Side-chain replacements in a minibinder for an ABC transporter substrate-binding protein

The target is an ABC transporter substrate-binding protein, with the sequence: MLKKLGLVTVSAGLLLAACSQDAEQPAEDAQTEEVVDEAATDETAADETTKDAATDDAQADADSDIGDFHFVVASHSTPMTDITELALEQLPAPADGELLQVSDNIQYNDAVFNDEAFASFAQHEPFMQGYNEKNDADLVMAQPIYNAIVGFYAPEYNSIDDIEDGASVVVPGDPFNMSRALEILAAQELITLAEVEGNLYSTEDVEENPHNFEFVEMEVSNTAQGYLDGHDLVFSYPTFIAQLADLHTDDALFLEDDAEAKYAQGLVMRKENLDTPEGKALIEAFTSDAVAEFIDENLVKSGHATRAF

The starting minibinder has the sequence: SFTEAEIEFLFALENFMMKFQKLADMKLNPDKYSEEEQEQIREEYEEALEEYEEAYEELEEERRQ

All structures and effects on binding described here come from computational prediction, not from experiments.

1. What do the binder replacements E6->D, K27->R and L59->Q do? E6, in the first helix, lies against target F176, and L59, in the second, against target P175; K27 has no steady partner. The mutant scores below the starting design, which remains the current lead. It cannot be placed reliably on the target, so the cause is unclear.

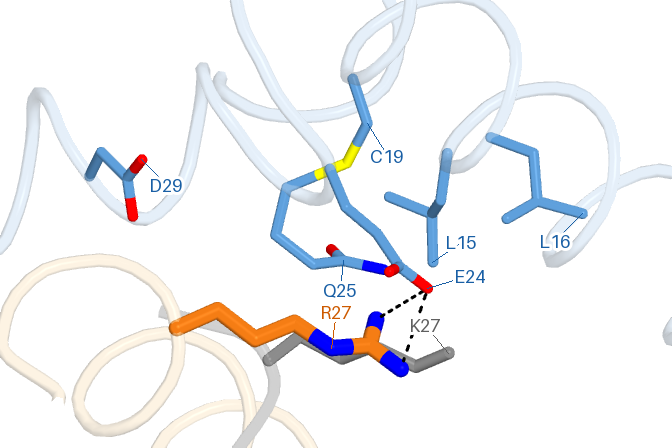
K27->R near target L15, C19 and E24, with the old side chain gray, the new one orange and target residues blue. The close-ups each come from a single predicted structure, whose polar contacts are dashed; the description keeps to bonds found in a majority of the models.

2. What if E6, the neighbor of target F176, alone changes charge through E6->K? Predicted affinity decreases sharply. No dependable binding geometry emerges. Glutamate's charge and reach may both matter here, though the contacts do not show why.

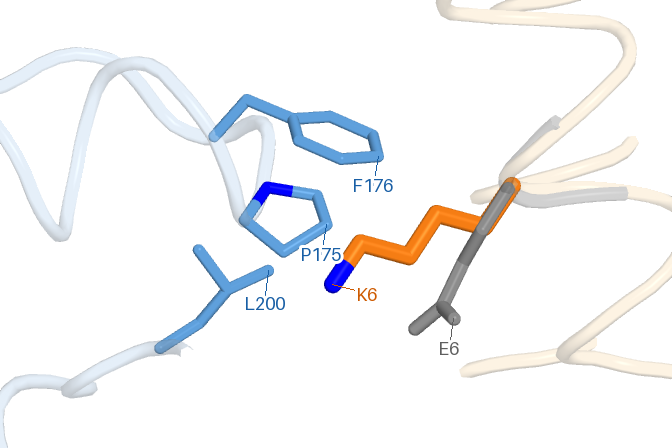
E6->K laid onto the earlier pose, beside target P175, F176 and L200.

3. How do F11->L, D31->P and E57->K fare together? F11 sits among target I106, F127, G130 and Y131, while the other two make no lasting contact. The mutant is expected to be a weaker binder. Its placement is uncertain; leucine may fill the aromatic patch less well, but its effect is not isolated.

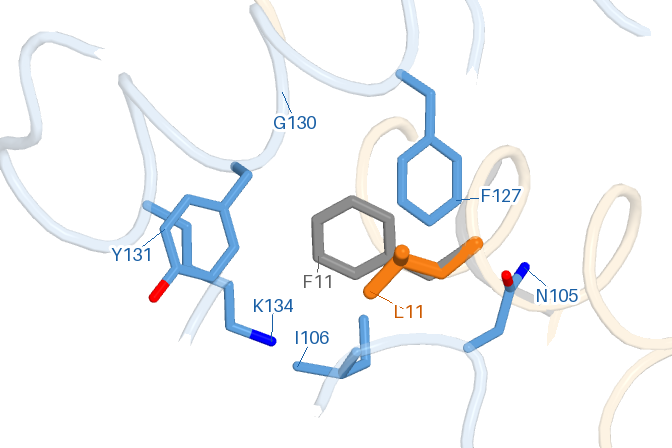
F11->L laid onto the earlier pose, among target I106, F127, G130 and Y131.

4. What follows from L10->F, E14->D and F20->T? In the first helix, L10 touches target P126, F127 and F176, E14 hydrogen-bonds to target H124, and F20 meets target V10, F240 and Q243. Predicted binding is reduced. With no trustworthy model of the complex, crowding at 10, shorter reach at 14 and lost nonpolar surface at 20 are all possible causes.

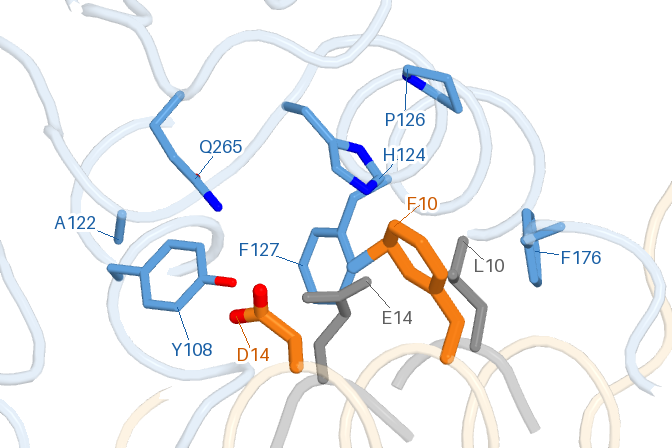
L10->F and E14->D near target H124, P126, F127 and F176.

5. Does E57->S matter, at a second-helix position without a steady target partner? Predicted binding is essentially unchanged, and the replacement is not kept. The binder shifts, but serine finds no partner either, suggesting that this position contributes little.

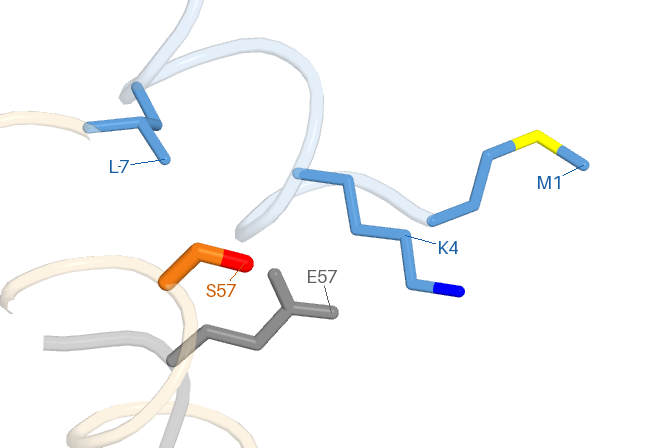
E57->S with target M1, K4 and L7.

6. What does A24->L do, where the first helix only grazes target L15? It is predicted to boost binding, and this mutant becomes the current lead. Leucine reaches target L14 and Q243, plausibly burying surface that alanine cannot. The binder also moves: S1 and F2 gain target N199, while F20 loses target Q243.

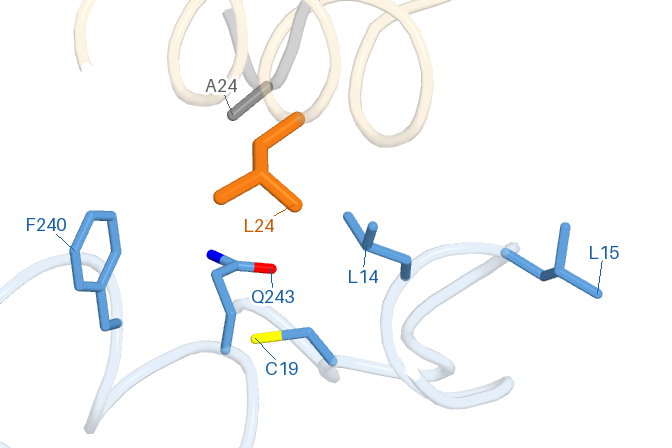
A24->L near target L14, L15, F240 and Q243.

7. How about F2->Y in the binder's opening loop, where F2 rests against target F176 and N199? The mutant scores about level with the current lead and is set aside. Tyrosine hydrogen-bonds to target Q129 and, through a backbone bond, E133, and touches target F176 and L200. F9 meanwhile loses target P175 and F176, so gains and losses may cancel.

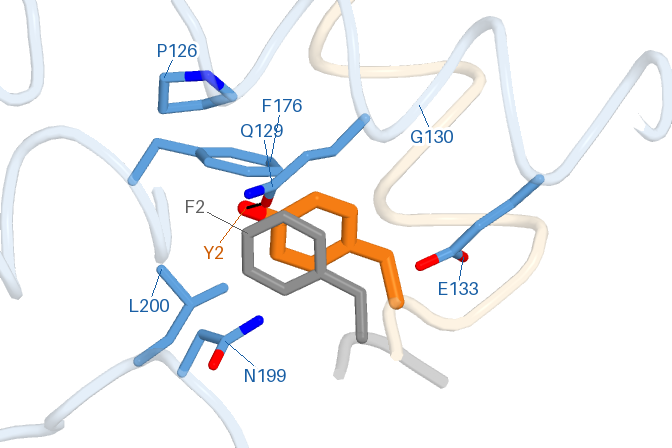
F2->Y among target Q129, E133, F176 and L200.

8. What is the effect of F11->Q alone, within the patch formed by target I106, F127, G130 and Y131? Predicted affinity drops steeply. No convincing complex is obtained. A polar amide is probably a poor substitute for a ring in these largely nonpolar surroundings.

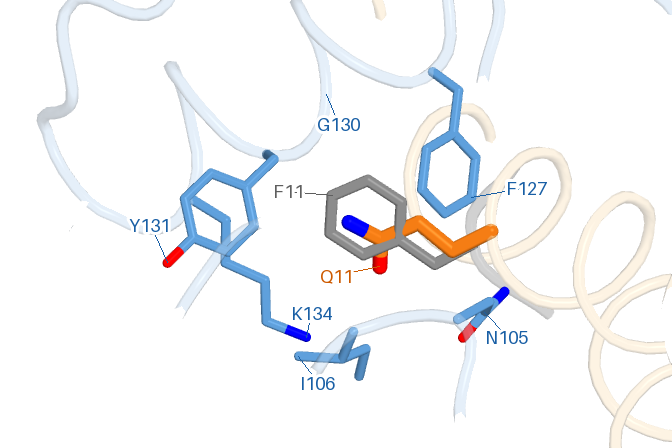
F11->Q among target I106, F127, G130 and Y131.

9. What happens with F2->Y, I7->M and E53->V? F2 contacts target F176 and N199, I7 lies along target G130, E133 and K134, and E53 brushes target V8. The mutant scores far below the current lead. Its position on the target is unresolved. Since F2->Y alone is neutral, suspicion falls on the other replacements or on the combination.

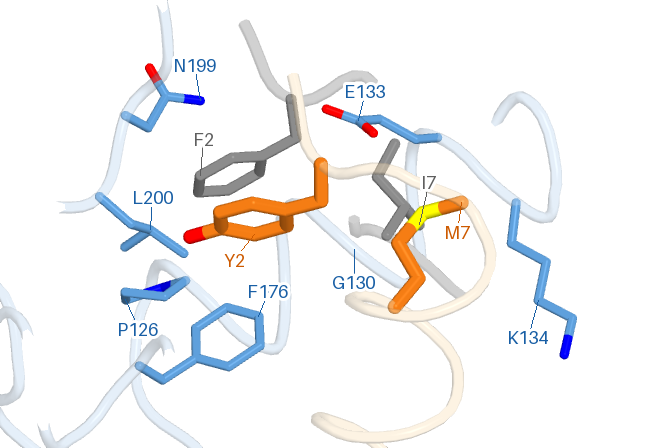
F2->Y and I7->M near target G130, E133, K134 and F176.

10. How does the binder respond to E8->D, L10->Q and E53->L? E8 and E53 lightly touch target K134 and V8 respectively, and L10 meets target F127 and F176. The set is predicted to diminish binding greatly. No reliable arrangement results. Putting a polar group against aromatic rings at 10 is a plausible cause, though it is not tested alone.

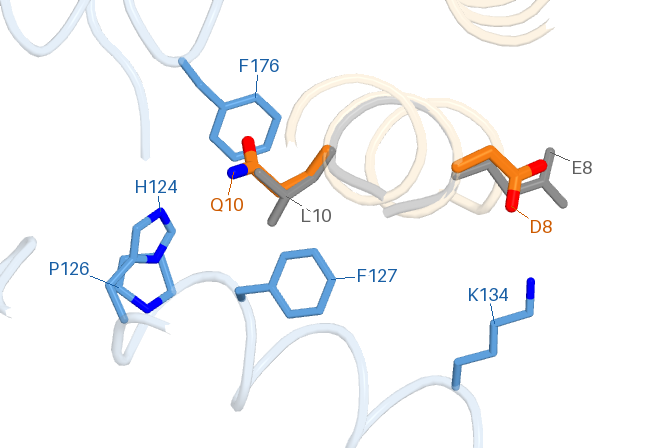
L10->Q and E8->D laid onto the earlier pose, near target F127, K134 and F176.

11. What comes of F2->Y with L13->F and D25->E? F2 touches target F176 and N199, L13 in the first helix touches target D174, and D25 has no steady contact. Predicted binding is improved, and all three replacements enter the current lead. F13 lies against target V220 and Y237, Y2 spreads over target Q129, G130, E133, F176 and L200, and E25 stays unengaged. A ring reaching more hydrophobic neighbors at 13 is a reasonable explanation, but no mutant isolates it.

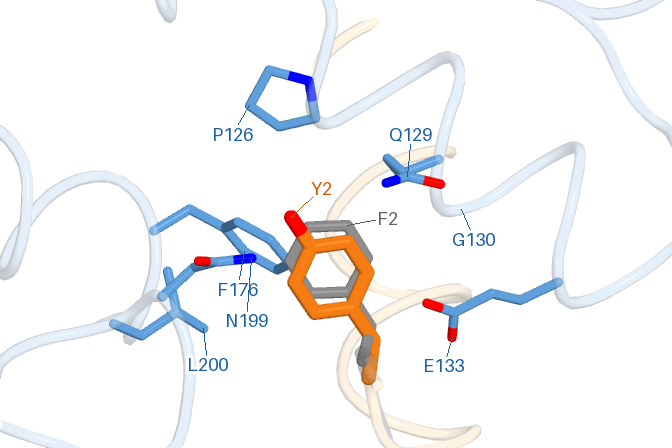
F2->Y near target Q129, E133, F176 and L200, with the old binder laid onto the new pose.

12. Where do I7->Y, K19->T and Y52->L lead? I7 meets target G130 and K134, K19 hydrogen-bonds to the backbone of target S103, and Y52, on the second helix, to target E219. Predicted affinity decreases. Y7 adds a hydrogen bond to target E133, but T19 and L52 cannot maintain the old bonds, and Y2 loses some contacts. These losses may outweigh the gain.

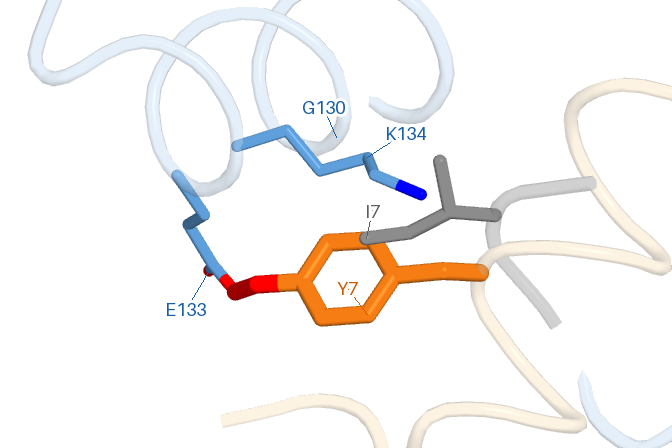
I7->Y beside target G130, E133 and K134.

13. What about F11->W, F16->Y and L24->I, all in the first helix? F11 occupies its patch around target F127 and Y131, F16 touches target S221 and F240, and L24 now only skims target C19, T239 and Q243. The mutant is expected to be a much weaker binder. Y16 keeps the same partners and I24 rests on target Q243, while W11 trades target G130 for K134 and E14 loses a backbone hydrogen bond with target N105. Tryptophan's bulk may displace the helix, but the contacts hardly explain so large a drop.

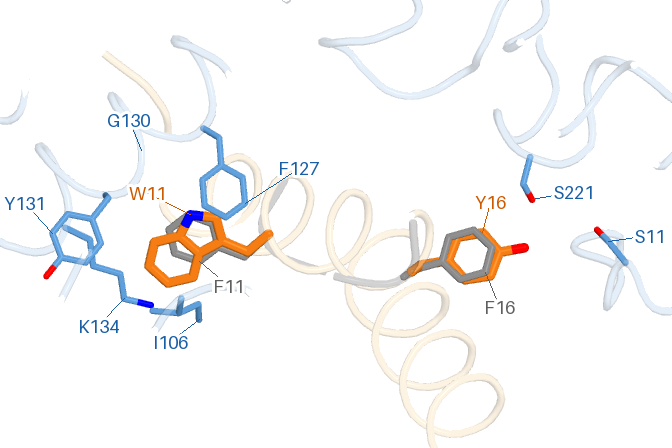
F11->W and F16->Y near target F127, Y131, K134 and S221.

14. How do Y2->R, Y56->K and R63->Y perform? Y2 covers the surface around target E133 and F176. On the second helix, Y56 touches target D174 and E219, and R63 forms a salt bridge with target E217 and a hydrogen bond to the backbone of target G173. Predicted binding is greatly reduced. The model finds no credible placement, perhaps because two contacting rings and a charge pair are removed at once.

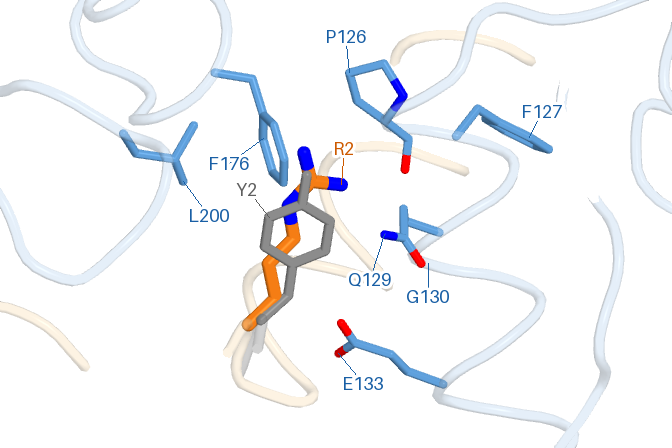
Y2->R laid onto the earlier pose, near target Q129, E133, F176 and L200.

15. What results from F11->L, K19->L and L28->E? F11 contacts target I106, F127, G130 and Y131, K19 bonds to the backbone of target S103, and L28 has no lasting partner. This mutant scores below the current lead. L11 reaches only target N105 and F127, L19 disengages, and E28 grazes target P26. An underfilled patch at 11 is a likely contributor, consistent with the other mutants that put a smaller residue there.

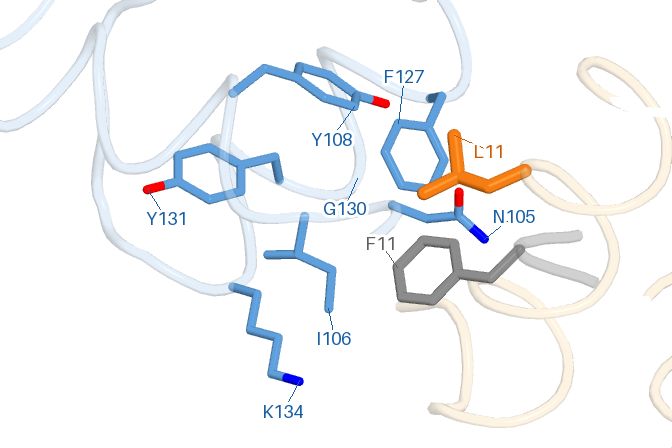
F11->L among target N105, I106, F127 and Y131.

16. What do F9->Y, K19->Y and L59->V bring? F9 touches target D174, K19 bonds to the backbone of target S103, and L59 touches target P175. Predicted affinity increases, making this mutant the current lead. Y9 hydrogen-bonds to target D174 and contacts F176, while V59 meets target D174 and P175. A hydroxyl suits the carboxylate and may help, although the credit cannot be divided. Y19 only brushes target S103, so the lysine's bond appears dispensable.

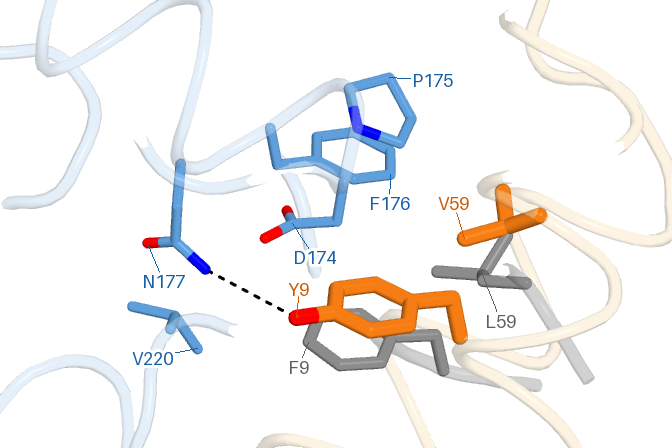
F9->Y and L59->V beside target D174, P175 and F176.

17. How do S1->R, L10->Q and Y52->L compare? S1 grazes target E133, L10 lies against target P126 and F176, and Y52 hydrogen-bonds to target E219. The combination is predicted to diminish binding and is not kept. R1 remains marginal, Q10 retains only target F176, and L52 scarcely reaches target E219. Lost nonpolar contact at 10 and the missing hydroxyl at 52 could both contribute.

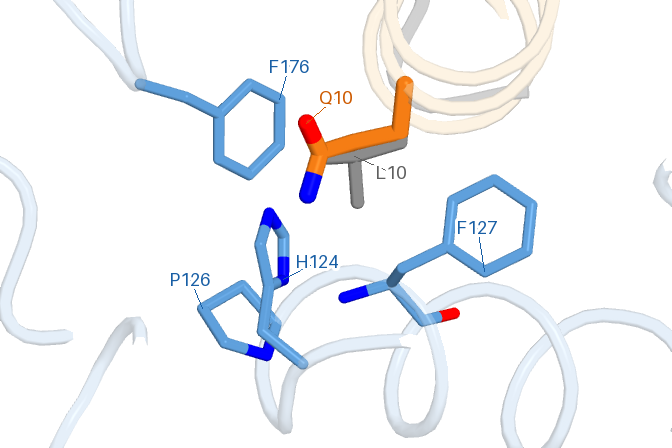
L10->Q near target H124, P126, F127 and F176.

The best design is mutant 16, which carries F2->Y, F9->Y, L13->F, K19->Y, A24->L, D25->E and L59->V. It scores far above the start, and its interface is predicted with confidence.

Its sequence is: SYTEAEIEYLFAFENFMMYFQKLLEMKLNPDKYSEEEQEQIREEYEEALEEYEEAYEEVEEERRQ

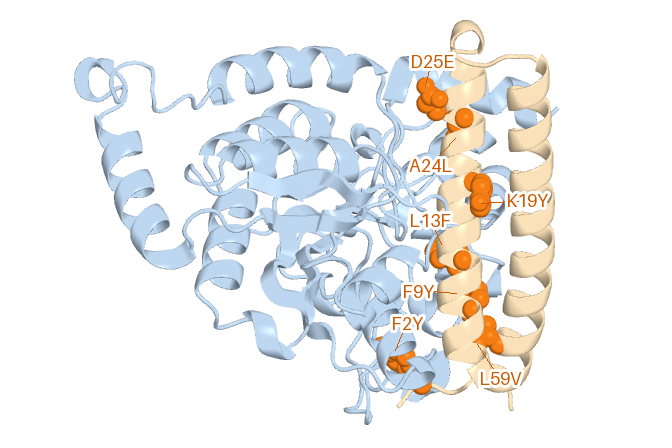
The final complex, with the target pale blue, the binder pale orange and side chains that differ from the start as orange spheres.

The predictions favor a first helix that presents nonpolar side chains to the target's aromatic residues. Phenylalanine at binder position 11 fits against target I106, F127 and Y131, and leucine at 10 against target P126 and F176. Rings at 13, 16 and 20 cover target V220, Y237 and F240, and leucine is preferred to alanine at 24, beside target Q243. At position 2, phenylalanine and tyrosine serve about equally well against target F176.

Around these, the favored designs pair polar groups with the target's: binder Y9 with target D174, binder Y52 with target E219, binder E14 with target H124, and binder R63 with target E217. Support for these comes from modelled contacts and combined replacements, so each one's share is uncertain.

The clearest things to avoid are glutamine at 11 and lysine at 6, each of which sharply reduces predicted binding on its own. Leucine or tryptophan at 11, glutamine or phenylalanine at 10, and leucine at 52 appear only in lower-scoring combinations and call for caution.